The target is a DUF4936 family protein from Limnobacter: MNVLYTYYRVPSVHDDWCEKAARLLLSQVLLAGAANTRLYRRIEPGKTYTTWMEMVELPAAADVDRWQQRLDQLASLCFASTAYFPQRIHEVFQACA

The starting binder is a nanobody (VHH): QVQLQESGGGLVQAGGSLRLSCAASGTIYRIYASGWYRQAPGKERELVASIASGGITDYADSVKGRFTISRDNAKNTVYLQMNSLKPEDTAVYYCAVAVLLSPYSPSLTRYWGQGTQVTVSS

The two are predicted to dock like this:
């Protein structure tokens, strides 16, 4: 099972917009066939930014490159109305048995 | 618990139109996206159209220009207007939603309708 993690930072003043945009993105991904999605923020006391992480569990036999491309396309649409569009960093992991 | 009620399927001649409806009910904090899937005999279920709460839509290439997804948020209802129907559109059509059940949940939950048959005769 392959899991796609994506992280980015936004100024904390944009947390409400960022959460809405990320949840819109993950809703489209879930309807497109992802097995599961989750949204996290890192606990970082004293920072003026928030680090966000999106988790997308890919369906069996998924084409990882195609899913990553679709994820980036949807992100450009879902984050279009936010005041800040952060650089997104992707990592692919495989679940250990 | 979320329940989806589909309606509007049936038999139609090629070139005709149908409008599908799907009403969501139950304990829902927020619906983030709604969509329509279809499954023809012997094929896998495929996404036909989806609409997110912000109005972002997505369509399968095979239905672009012929099908239109829309929603009525006051009624928690999503619609699929199907025009210029072809025999290859024959399938069971399923409504699906991606919902947040609680404001504290880290994940969205996907629910399915029971399906409605659409048959397009030549």
């Amino acid at each position: 099972m392959n899991v796609l993690y994506t992280y980015y930072r936004v100024p904390s003043v944009h947390d409400d917009w960022c959460e809405k945009a990320a949840r819109l993105l993950l809703s489209q991904v879930l309807l497109a066939g992802a097995a599961n999605t989750r949204l996290y923020r890192r606990i970082e006391p004293g920072k003026t930014y928030t680090t966000w992480m999106e988790m997308v569990e890919l369906p069996a036999a998924a084409d990882v490159d195609r899913w990553q491309q679709r994820l980036d396309q949807l992100a450009s649409l879902c984050f279009a109305s936010t005041a800040y569009f952060p650089q997104r960093i992707h990592e692919v992991f495989q679940a250990c048995a | 618990q979320v329940q989806l009620q589909e309606s509007g399927g049936g038999l139609v001649q090629a070139g005709g139109s149908l409008r599908l409806s799907c009403a969501a009910s139950g304990t829902i904090y927020r619906i983030y996206a709604s969509g329509w899937y279809r499954q023809a005999p012997g094929k896998e279920r495929e996404l036909v159209a989806s609409i997110a709460s912000g109005g972002i839509t997505d369509y399968a290439d095979s239905v672009k220009g012929r099908f239109t997804i829309s929603r009525d948020n006051a009624k928690n209802t999503v619609y699929l207007q199907m025009n210029s129907l072809k025999p290859e559109d024959t399938a069971v059509y399923y409504c699906a939603v991606a919902v947040l059940l609680s404001p504290y949940s880290p994940s969205l939950t996907r629910y399915w309708g029971q399906g409605t048959q659409v048959t397009v005769s030549s």

The site is mostly helical, covering the target's stretch from Glu19 to Ala32 along with Arg70, Leu74, Leu77 and Cys78, and it extends through a short loop to Arg38 on a strand. Residues are numbered sequentially along each chain, not by an antibody scheme. All structures and binding effects here are model predictions, and experiments might show otherwise.

## G35K and S53T

What happens when G35K in CDR1 is paired with S53T in CDR2? The modelled interface deteriorates. Gly35 and Ser53 only graze the target's Leu31 and Leu24, respectively, and the mutant cannot be placed reliably. Lysine may suit a leucine neighbour poorly, but the two effects cannot be separated.

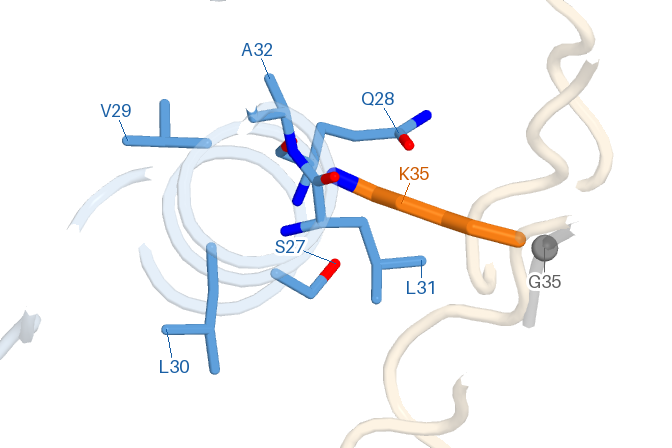
G35K near the target's Leu31 and Ala32, with the old side chain gray, the new one orange and target residues blue. In every panel, a dashed line is a polar contact in that particular model; the text counts only contacts that most of the models share.

## A98W

How does A98W in CDR3 fare? Predicted affinity is lower. Ala98 rests against the target's Ser27 and Leu31, whereas the tryptophan mutant has no dependable pose. The space probably cannot hold so large a ring.

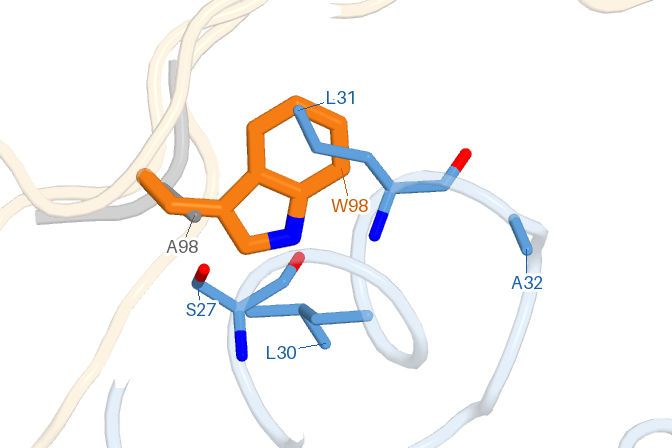
A98W beside the target's Ser27 and Leu31.

## G54N

What does G54N do in CDR2? The modelled interaction gets stronger. Glycine hardly reaches the target's Leu24, while asparagine packs against it, plausibly filling a small gap. This mutant becomes the working design.

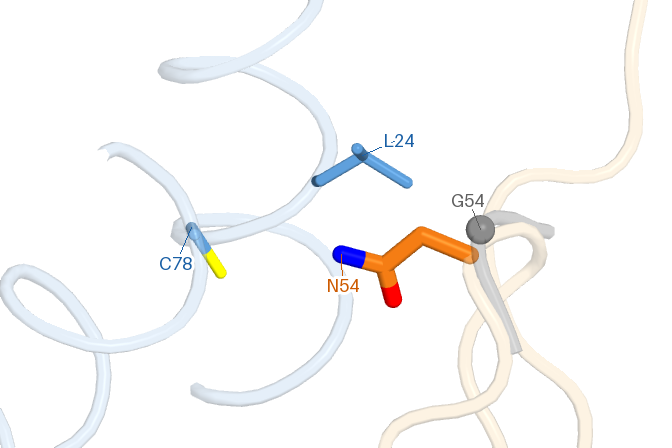
G54N with the target's Leu24 and Cys78.

## S107L

What is the effect of S107L in CDR3? The mutant is less likely to bind, by the model. Ser107 skims the target's Arg23, Thr37 and Arg38, and with leucine no clear binding pose emerges. A bulky hydrocarbon may fit these polar surroundings badly.

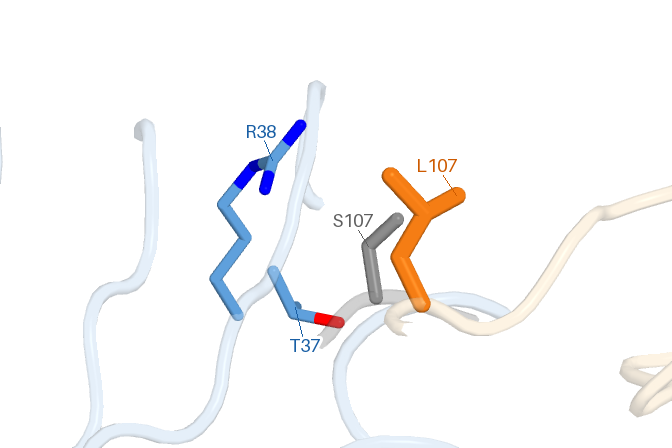
S107L near the target's Thr37 and Arg38.

## L100W

How does CDR3 respond to L100W? The mutation is predicted to destabilize the complex. Leu100 lies against the target's Arg23, but with tryptophan the binder's placement becomes uncertain. A broad, rigid ring may be hard to accommodate here.

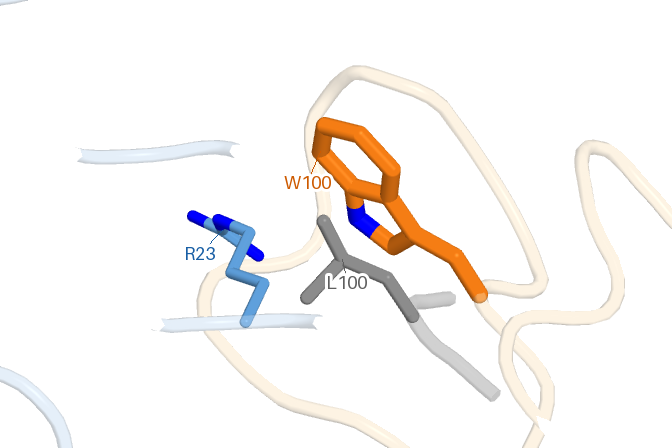
L100W next to the target's Arg23.

## A33S and L100R

What follows from A33S in CDR1 together with L100R in CDR3? The modelled interface improves, and both join the working design. Ser33 keeps alanine's packing on the target's Ser27 and Leu31 and adds a hydrogen bond to Ser27. Arg100 packs on the target's Arg23 as leucine did, despite their like charges.

Elsewhere, the binder's Leu47 meets Ala32, and its Ile56 backbone and Ser107 hydrogen-bond to Gln28 and Arg38, respectively. Backbone bonds from its Ser105 and Pro106 are lost. This mutant alone cannot show which mutation is responsible.

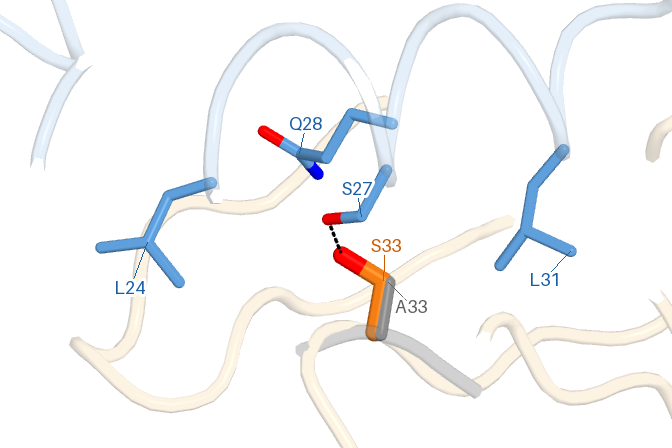
A33S among the target's Leu24, Ser27, Gln28 and Leu31.

## R110T

What comes of R110T in CDR3? The modelled interaction gets weaker. Arg110 packs on the target's Leu30 and Leu31 and hydrogen-bonds to the backbone of Leu30 and Ala34. Threonine, apparently too short, only brushes the leucines. The binder's Leu47 and Ser50 also lose their packing on Leu31.

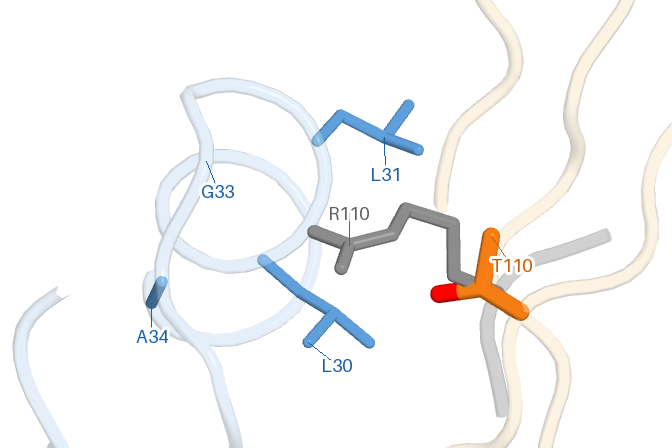
R110T with the target's Leu30, Leu31 and Ala34.

## A96V

How does A96V fare at the base of CDR3? Predicted affinity is higher, so valine enters the working design. Alanine scarcely touches the target's Leu31, while the larger valine packs against it. This hydrophobic contact seems to outweigh packing lost by the binder's Tyr37 and Leu47, and a new approach of its Arg30 to the target's similarly charged Lys20.

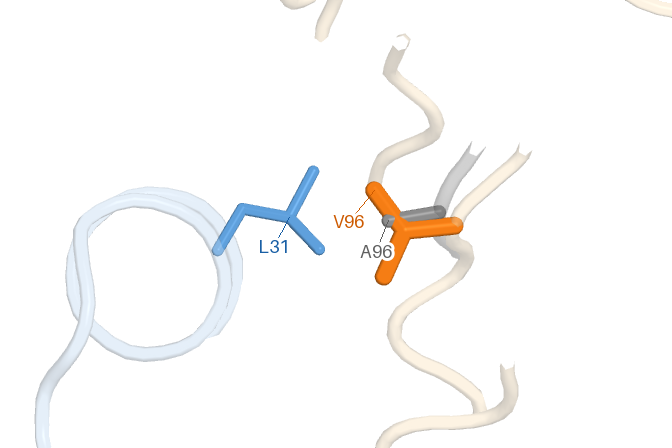
A96V beside the target's Leu31.

## Y32I and S107R

What do Y32I in CDR1 and S107R in CDR3 do together? The modelled interface deteriorates sharply. Tyr32 covers the target's Arg23, Leu24 and Ser27, but isoleucine misses Arg23. Arg107 replaces serine's light touch with a positive charge near the target's Arg38. Lost packing, repulsion or both could be responsible.

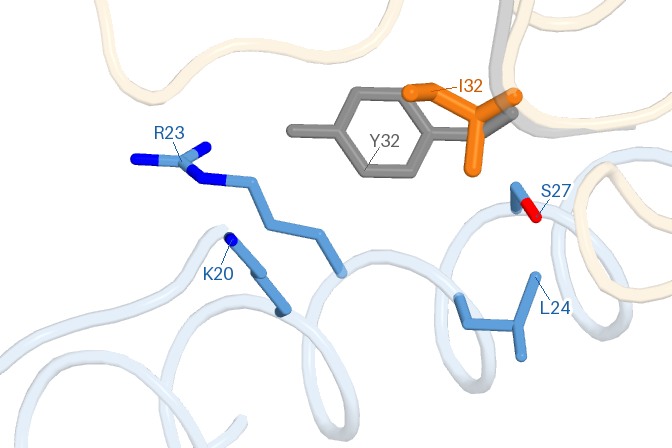
Y32I with the target's Arg23, Leu24 and Ser27.

## S33Y

What is the result of S33Y in CDR1? The mutant is far less likely to bind, by the model. Ser33 sits against the target's Ser27 and Leu31, hydrogen-bonding to Ser27 and Gln28 in the working design. Tyrosine leaves no credible pose, probably because its ring cannot fit so close to the helix.

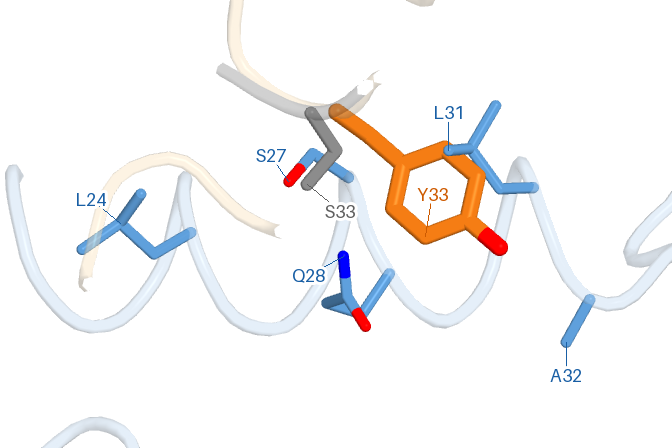
S33Y near the target's Ser27, Gln28 and Leu31.

## S107A

What does S107A do in CDR3? Predicted affinity is about the same, and the working design keeps serine. By now Ser107 only skims the target's Arg23, Thr37 and Arg38, and alanine just grazes Arg38. Small size seems to matter more here than the hydroxyl.

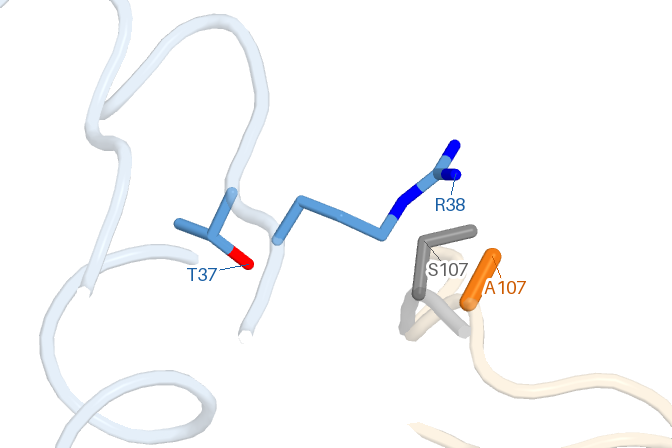
S107A near the target's Thr37 and Arg38.

## N54M

How does CDR2 take N54M? The modelled interaction gets weaker. Asparagine and methionine both pack on the target's Leu24, so the contacts leave the difference unexplained.

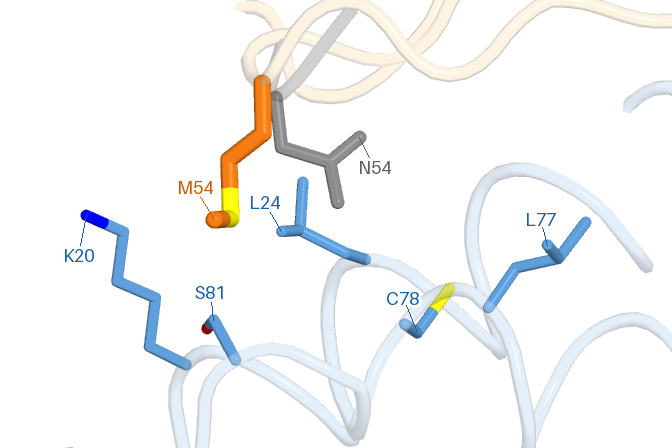
N54M with the target's Lys20, Leu24 and Leu77.

## S33A

What happens when S33A restores the original CDR1 residue? It is predicted to destabilize the complex. Alanine keeps the packing on the target's Ser27 and Leu31 but cannot make serine's hydrogen bonds to Ser27 and Gln28. The binder's Ser50 also loses its bond to Gln28. This reversal suggests that serine contributed to the earlier gain with L100R.

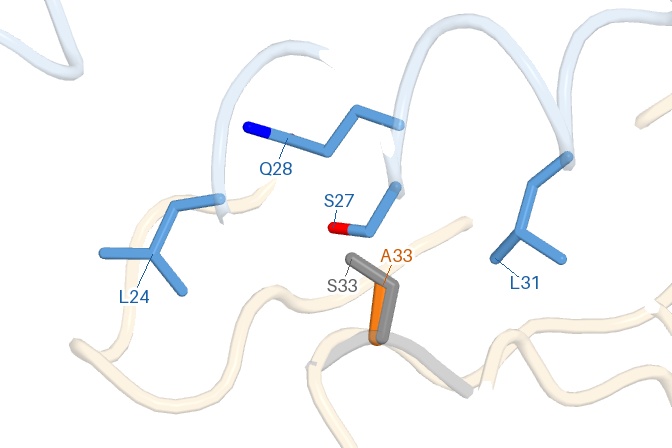
S33A beside the target's Ser27, Gln28 and Leu31.

## V97D

What effect does V97D have in CDR3? The modelled interface is essentially unchanged, and valine stays. Both residues make only glancing contact with the target's Leu31, so this side chain probably points away from the site.

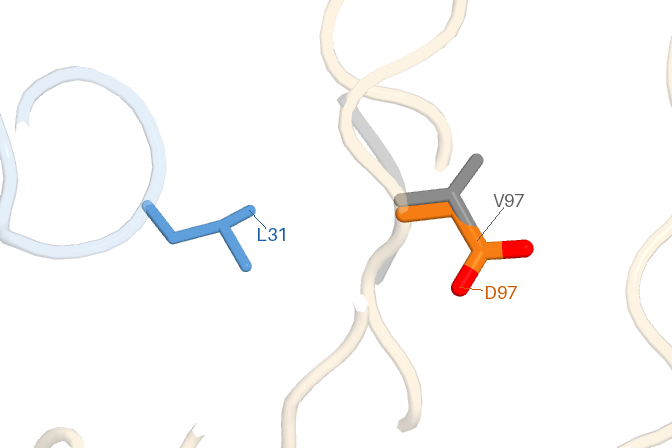
V97D near the target's Leu31.

## Y32F

How does Y32F fare in CDR1? Predicted affinity is lower. Phenylalanine keeps tyrosine's packing on the target's Arg23 and Ser27 but loses Leu24, and the binder's Arg100 stops packing on Arg23. The hydroxyl may help seat the ring.

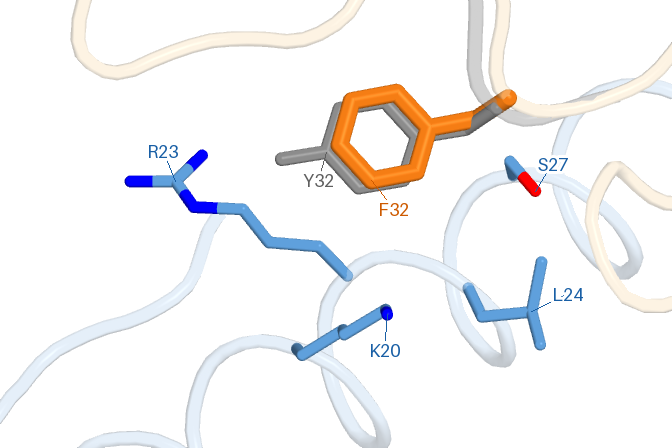
Y32F with the target's Arg23, Leu24 and Ser27.

## A52N

What does A52N do in CDR2? It is predicted to stabilize the complex and joins the working design. Asparagine retains alanine's packing on the target's Leu24 and Gln28, and its amide adds a hydrogen bond to Gln28, a likely source of the gain.

Nearby, the binder's Asn54 now bonds to the target's Lys20. Its Ser33 gives up Gln28 and Leu31 for a bond to the backbone of Ser27.

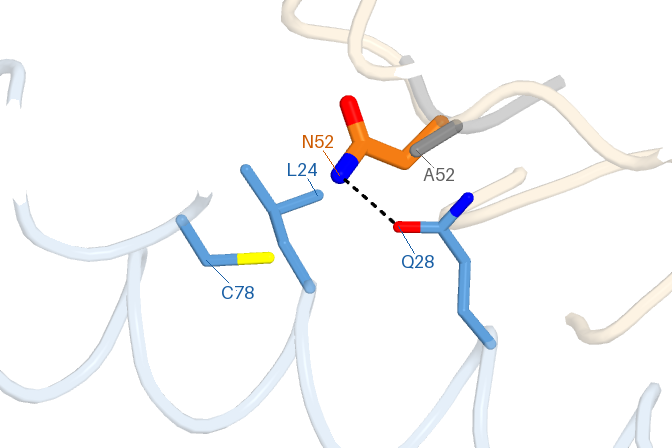
A52N beside the target's Leu24 and Gln28.

## G35D

What comes of G35D in CDR1? Predicted affinity is much lower. Glycine lies just within reach of the target's Leu31, and the aspartate mutant has no trustworthy pose. As may have happened with lysine, a charged side chain probably crowds a hydrophobic spot.

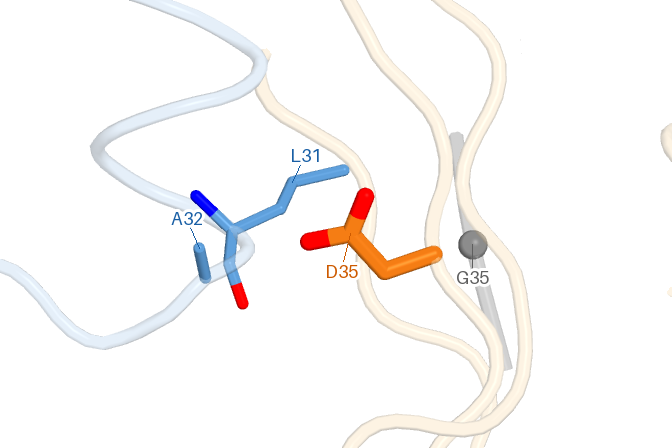
G35D near the target's Leu31 and Ala32.

## P106S

How does CDR3 respond to P106S? The mutant is about as likely to bind, by the model, and proline is kept. Pro106 lightly touches the target's Arg23, whereas serine hydrogen-bonds to Arg38. A bond at this edge of the site may add little, since water can compete for it.

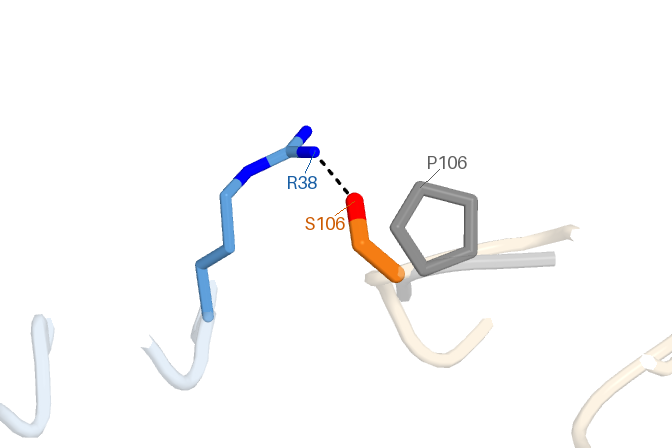
P106S next to the target's Arg38.

## I56M

What is the effect of I56M in CDR2? The modelled interface deteriorates. Both residues pack on the target's Leu77, but the backbone hydrogen bond from position 56 to Gln28 disappears, as does the bond from the binder's Ser50. Branched isoleucine may hold the loop in place better than flexible methionine.

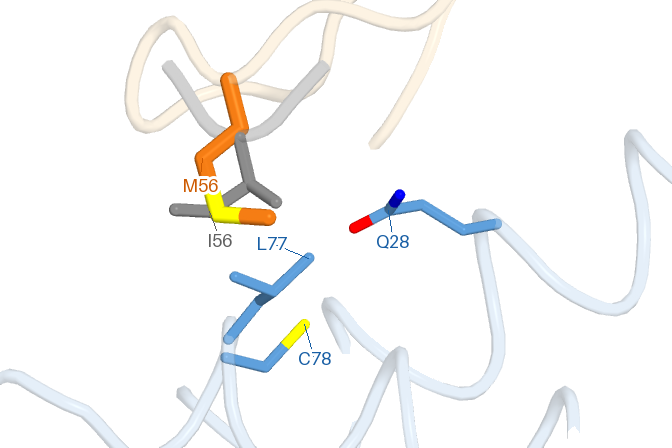
I56M with the target's Gln28, Leu77 and Cys78.

## The final design

The best design carries A33S, A52N, G54N, A96V and L100R. Its interface is modelled with confidence, and its predicted affinity is much higher than that of the starting nanobody.

Its sequence is: QVQLQESGGGLVQAGGSLRLSCAASGTIYRIYSSGWYRQAPGKERELVASINSNGITDYADSVKGRFTISRDNAKNTVYLQMNSLKPEDTAVYYCVVAVRLSPYSPSLTRYWGQGTQVTVSS

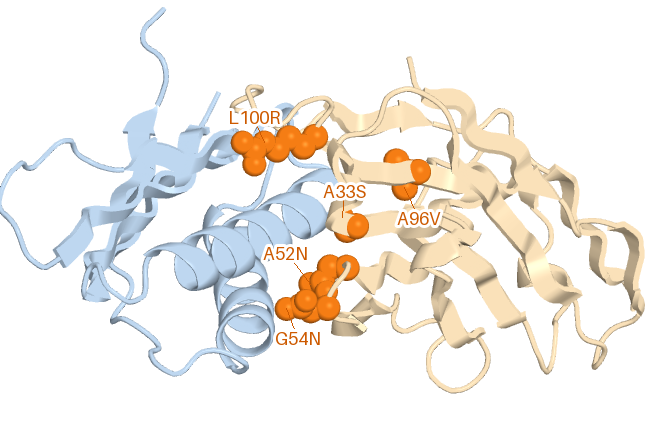
The final complex, with the target pale blue, the binder pale orange and side chains that differ from the start as orange spheres.

## What this target wants

Around the target's Leu31, the predictions favor compact hydrophobic residues, namely the binder's Val96 and Ala98, with glycine left at 35. The long Arg110 packs there too and bonds to the target's backbone, as does framework Tyr37.

Along the target's Leu24, Ser27 and Gln28, they favor small polar side chains that hydrogen-bond at close range: the binder's Ser33, Asn52 and Asn54, supported by Ser50. Tyr32 lies across this helix and is preferred to phenylalanine. Ile56 packs on the target's Leu77, and Asp58, never varied, forms a salt bridge with the target's Arg70.

The predictions disfavor large rings at binder positions 33, 98 and 100, charge at 35, methionine at 54 or 56, bulk at 107 and a short side chain at 110. Positions 97 and 106 tolerate the substitutions tried, and the value of Arg100 on its own remains unknown.